Biochemist: The target is a REP-associated tyrosine transposase from Methylococcaceae: MTEYRQFYLPKAMWFFTVNLADRKNNHLLIDKIDVLRDAFRYVKQRKPFHIDAIVIMPDHLHAIWTLPSDDGDYSVRWNMLKGRFSRAI

The starting antibody Fv, numbered sequentially along each chain, is: VH: QVQLVQSGAEVKKPGESLKISCKGSGYNFATKPIGWVRQKPGKGLEWVGIILLVPDVKRYSPSFQGLVTFSADKSSSTAYLQWSSLQASDTAIYYCARLAVYLLDLVIDVWGQGTTVTVSS VL: QSVLTQPPSASGTPGQRVTISCSGGSSDLRSEGVNWYQQLPATAPKLLIYNNDERPSGVSDRFSGSKSGTSASLAISGLQSVDEADYFCAAWDLRSVAMLFGGGTKLTVL

Structural biologist: All structures and outcomes here are computed predictions rather than measurements.

Biochemist: With H: and L: marking the antibody chains and target residues unprefixed, take H:L104→H + L:S31→E. The leucine packs against L36, R37, F40 and I56; the serine hydrogen-bonds to D34 and R37. Does this weaken or strengthen association?

Structural biologist: It greatly weakens predicted association. No reliable pose emerges. Burying polar histidine or placing glutamate near D34 could be responsible.

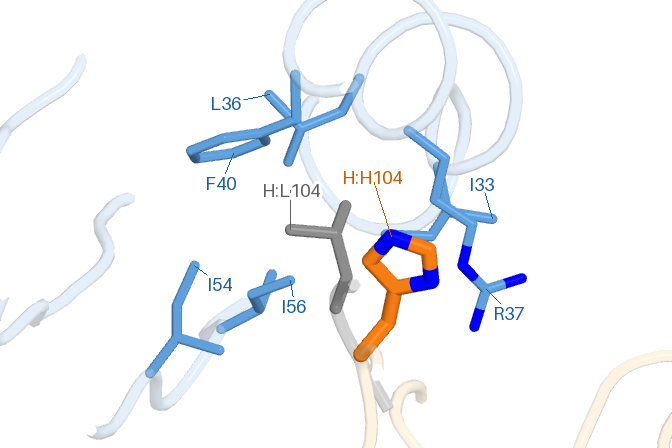
H:L104→H near L36, R37, F40 and I56, with the old side chain gray, the new orange and target residues blue. Here and below, any dashes link polar atoms that lie close in one sampled model; the text counts only contacts that most of the models share.

Biochemist: H:V101 rests on the target's strand residues I51, A53 and I54. Is H:V101→M bad news for binding?

Structural biologist: Yes, very bad in the prediction. Methionine keeps A53 and I54 but loses I51, suggesting that a long side chain fits poorly.

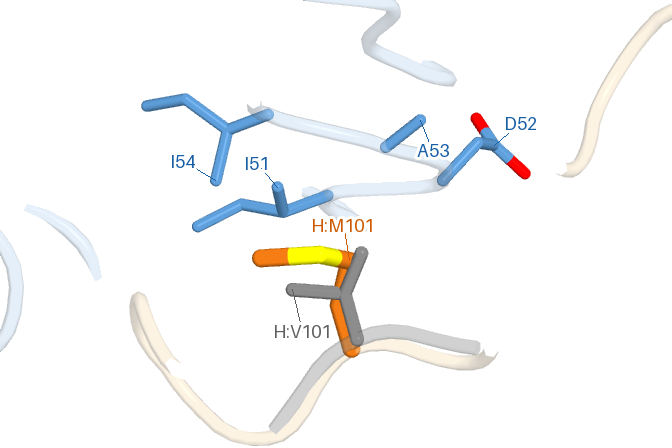
H:V101→M beside I51, A53 and I54.

Biochemist: Would H:L104→S alone, replacing the leucine against L36, R37, F40 and I56, loosen the grip?

Structural biologist: Yes, the predicted grip loosens sharply. The binder has no dependable placement, probably because small, polar serine cannot fill this greasy patch between helix and strand.

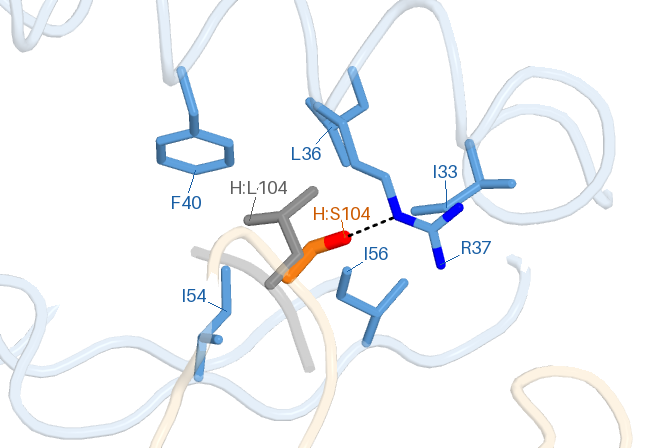
H:L104→S amid L36, R37, F40 and I56.

Biochemist: Back at the valine touching I51, A53 and I54, does H:V101→I weaken or strengthen association?

Structural biologist: It weakens modelled association. All those contacts persist, so they don't explain the loss. Together with methionine, it hints that there is little room beyond valine.

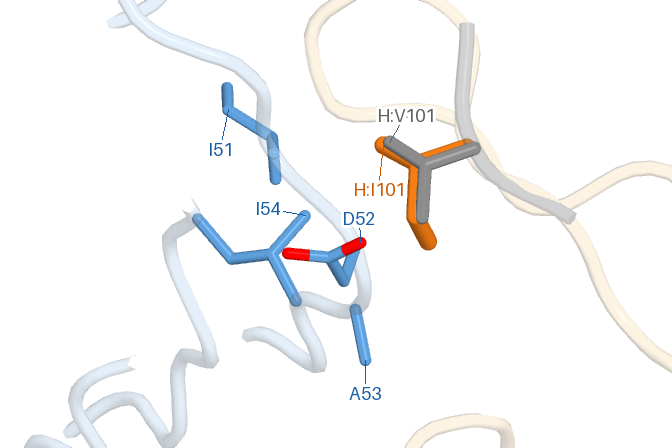
H:V101→I beside I51, A53 and I54.

Biochemist: H:V57, in CDR-H2, leans on target H62. Is H:V57→A bad news?

Structural biologist: Neither good nor bad for predicted binding. Alanine only grazes H62, so that packing seems dispensable. Valine stays.

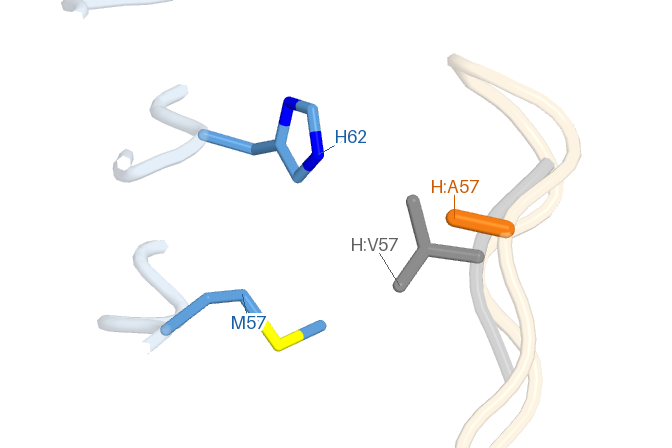
H:V57→A near target M57 and H62.

Biochemist: H:P33 skims A53 and V55, H:V101 contacts I51, A53 and I54, and L:S31 bonds to D34 and R37. Would H:P33→M + H:V101→I + L:S31→N lose grip?

Structural biologist: Yes, the computed grip loosens. Methionine packs against A53, isoleucine keeps valine's partners, and asparagine has a backbone hydrogen bond with R37. The isoleucine, unfavorable alone, may be explanation enough.

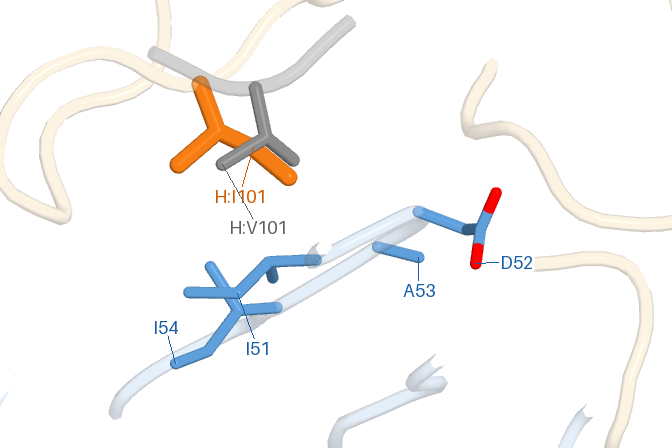
H:V101→I with I51, D52, A53 and I54.

Biochemist: L:E32, in CDR-L1, only brushes R37. Does L:E32→A weaken or strengthen association?

Structural biologist: Neither, by prediction. Alanine brushes R37 too, suggesting that the glutamate's charge contributes little. The starting design remains the baseline.

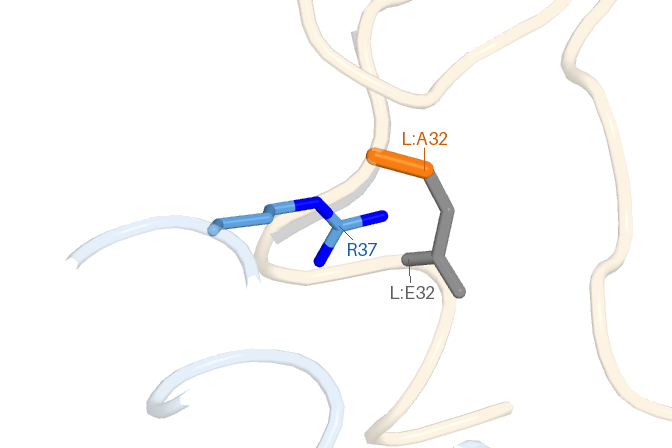
L:E32→A near R37.

Biochemist: H:T31 touches M13, while H:L104 sits against L36, R37, F40 and I56. Is H:T31→V + H:L104→I bad news?

Structural biologist: No, it's good news for predicted binding, and this becomes the baseline. Valine keeps M13 and adds D52 and I64; isoleucine keeps leucine's partners and adds I33 and I54. Both plausibly improve nonpolar packing, but their contributions can't be separated.

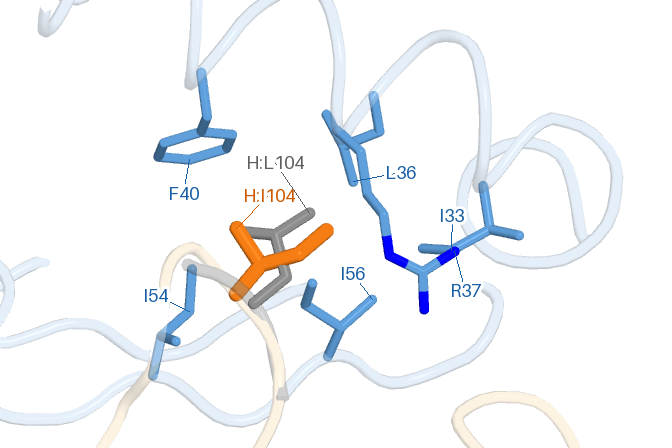
H:L104→I among I33, L36, R37, F40, I54 and I56.

Biochemist: Would H:R59→K + H:I104→R + H:L106→P lose grip? H:I104 fills the patch around F40, H:R59 grazes M57, and H:L106 grazes I54 and V55.

Structural biologist: Yes, the modelled grip loosens. Lysine and proline make no lasting contact. The new arginine has a backbone hydrogen bond with R37 but lies near positively charged R41. Repulsion and lost packing are likely costs, and proline may distort CDR-H3.

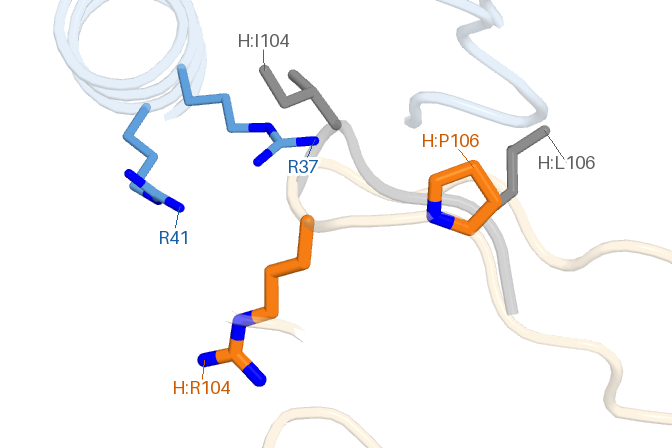
H:I104→R + H:L106→P near R37 and R41, with the old binder laid onto the new pose.

Biochemist: H:K32 hydrogen-bonds to D52's backbone, H:L106 skims I54 and V55, and L:L94 packs against I33 and I56. Does H:K32→D + H:L106→V + L:L94→A weaken or strengthen association?

Structural biologist: It weakens predicted association severely. All three replacements make only glancing contacts. The missing hydrogen bond, an acid near D52 and reduced hydrophobic cover could each contribute.

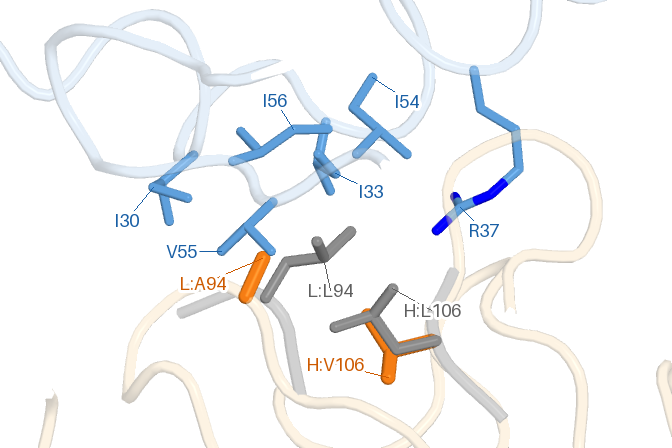
L:L94→A + H:L106→V near I30, I33, I54, V55 and I56.

Biochemist: H:P55, in CDR-H2, lies against target F15 and H62. Is H:P55→G bad news?

Structural biologist: No, predicted binding improves, and glycine joins the baseline. It hardly reaches F15, but H:L52 trades V55 for A53 and I64, and H:P33 settles against A53. A more flexible loop may let other residues seat better.

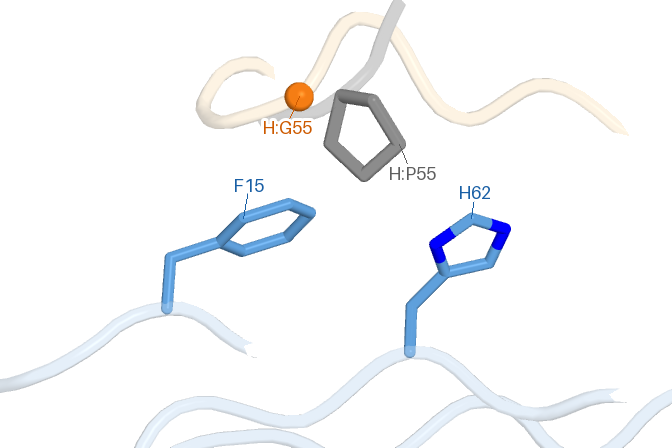
H:P55→G beside target F15 and H62.

Biochemist: With H:L52 now against A53 and I64, would H:L52→A lose grip?

Structural biologist: Yes, the expected grip slackens. Alanine merely brushes V55, and as nearby contacts rearrange, H:P33 loses A53 and H:V54 loses L9. Leucine's bulk probably supports the fit against these strands.

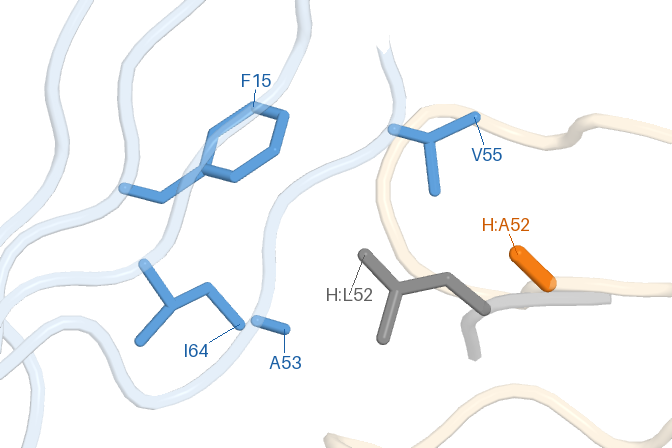
H:L52→A near F15, A53, V55 and I64.

Biochemist: L:E32 still just skims R37. Does L:E32→F weaken or strengthen association?

Structural biologist: Neither, in the model, so the baseline stands. The ring finds no stable partner, which may explain the indifference.

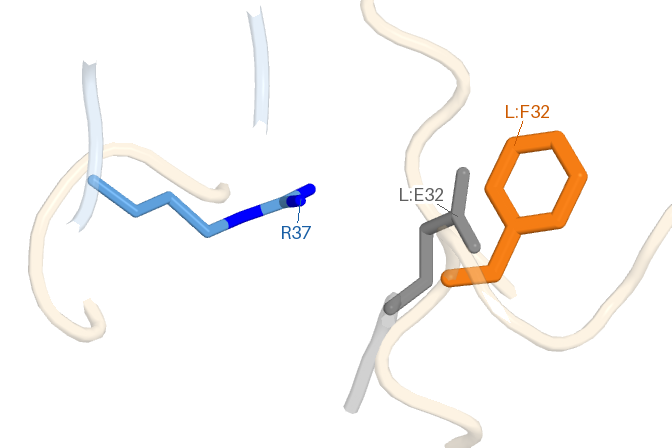
L:E32→F near R37.

Biochemist: L:S31 hydrogen-bonds to D34 and R37. Is L:S31→L bad news?

Structural biologist: No, predicted binding is about the same, and serine stays. Leucine has no persistent contact, while L:E32 packs against R37 and approaches like-charged D34. Serine's bonds may be worth little more than bonds to water.

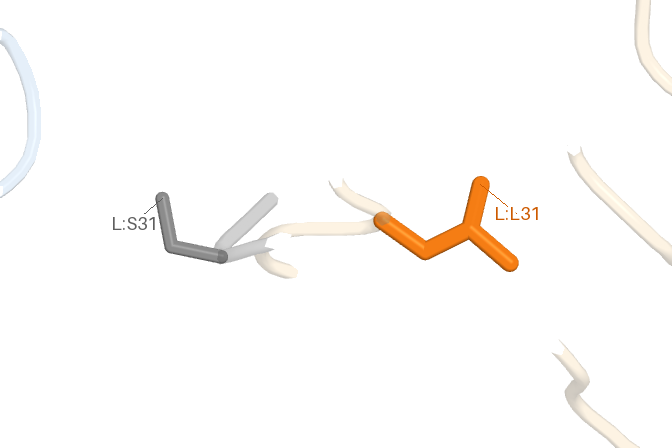
L:S31→L, with the old binder laid onto the new pose and no target residue close enough to draw.

Biochemist: H:L103 rests on R37, F40 and R41, and H:I104 contacts I33, L36, R37, F40, I54 and I56. Would H:L103→I + H:I104→Y lose grip?

Structural biologist: Yes, the computed grip loosens greatly. H:I103 loses steady contact. Tyrosine bonds to R37's backbone and packs against R37, F40, I51 and I54, but gives up I33, L36 and I56. Its ring may be too large and displace its neighbor, though neither substitution is isolated.

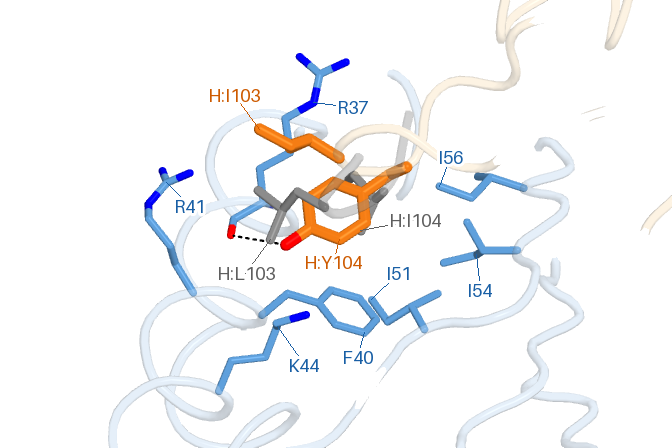
H:L103→I + H:I104→Y near R37, F40, R41, I51 and I54.

Biochemist: Does H:L103→D + L:E32→F + L:S96→G weaken or strengthen association? The leucine contacts R37, F40 and R41, the glutamate grazes R37, and the serine has no regular partner.

Structural biologist: It strengthens predicted association, and all three enter the baseline. Aspartate forms a salt bridge with R41, phenylalanine now meets I33, and glycine has no steady contact. H:R59 gains hydrogen bonds to target H60 and H62. Charge pairing, new packing or loop freedom could help; phenylalanine alone is neutral, and the others aren't isolated.

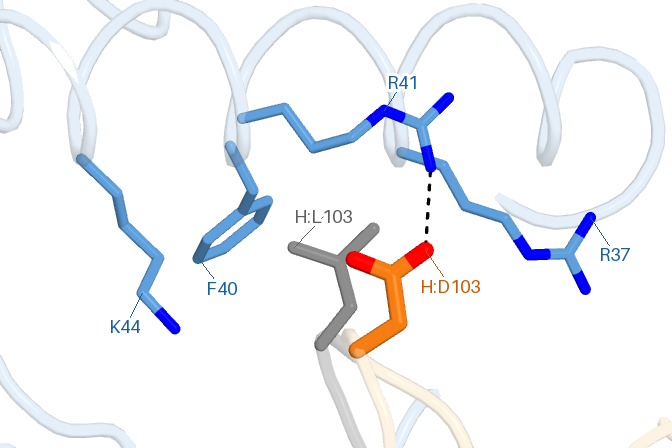
H:L103→D near R37, F40, R41 and K44.

Biochemist: Given that salt bridge to R41, is H:D103→E bad news?

Structural biologist: Neither good nor bad, as modelled, so aspartate stays. Glutamate keeps the bridge, suggesting that either length can reach the flexible arginine.

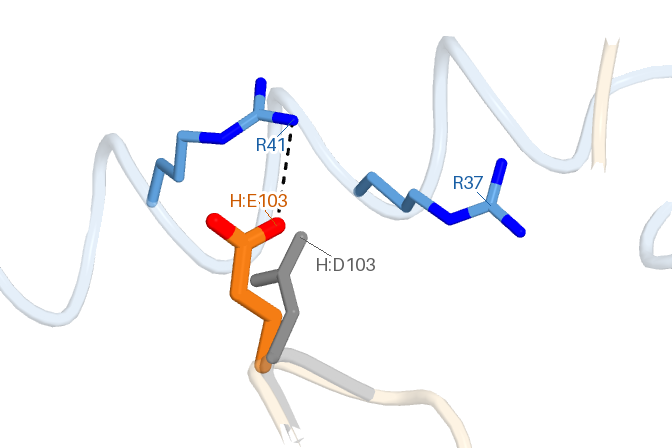
H:D103→E beside R37 and R41.

Biochemist: Would H:D103→G, removing the acid paired with R41, lose grip?

Structural biologist: No, the predicted grip stays about the same. Glycine only brushes I51. The bridge thus appears dispensable, and the earlier gain may owe more to removing leucine or to the light-chain substitutions.

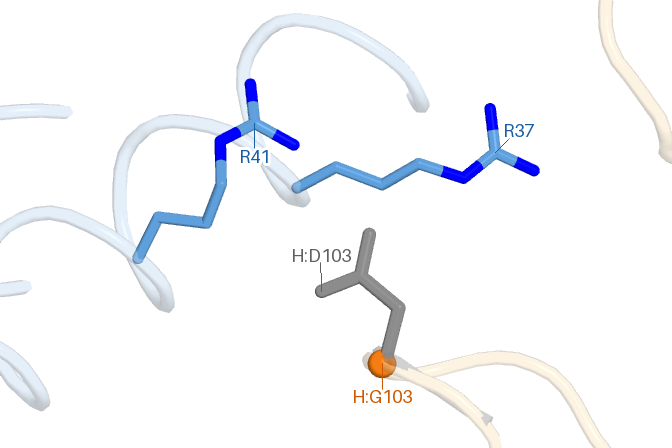
H:D103→G beside R37 and R41.

Biochemist: Which design comes out best overall?

Structural biologist: The one carrying H:T31→V + H:P55→G + H:L103→D + H:L104→I + L:E32→F + L:S96→G. It has a confidently modelled interface and is predicted to bind far better than the start: VH: QVQLVQSGAEVKKPGESLKISCKGSGYNFAVKPIGWVRQKPGKGLEWVGIILLVGDVKRYSPSFQGLVTFSADKSSSTAYLQWSSLQASDTAIYYCARLAVYDIDLVIDVWGQGTTVTVSS VL: QSVLTQPPSASGTPGQRVTISCSGGSSDLRSFGVNWYQQLPATAPKLLIYNNDERPSGVSDRFSGSKSGTSASLAISGLQSVDEADYFCAAWDLRGVAMLFGGGTKLTVL

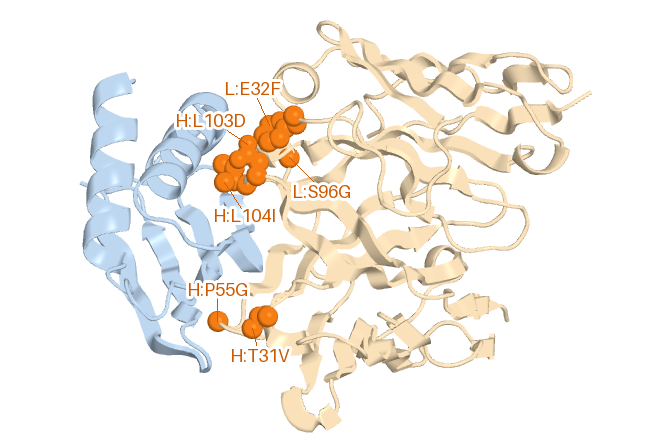
The final complex, with the target pale blue, the binder pale orange and side chains that differ from the start as orange spheres.

Biochemist: What does this target want from a binder?

Structural biologist: The predictions favor closely fitted aliphatic side chains in CDR-H3: valine at H:101 against I51, A53 and I54, and isoleucine or leucine at H:104 between the helix and strand. They also favor leucine at H:52 with glycine at H:55. The best design adds H:V31 against M13 and I64, and retains L:L94 against I56 and the H:D105 salt bridge to R37, though their separate worth is untested.

There is more latitude at H:57, L:31 and L:32, and H:103 accepts either acid or glycine. The predictions argue against enlarging H:V101, trimming H:L52 or putting serine at H:104. Histidine, arginine and tyrosine there also look unwise, although each appears only alongside other substitutions.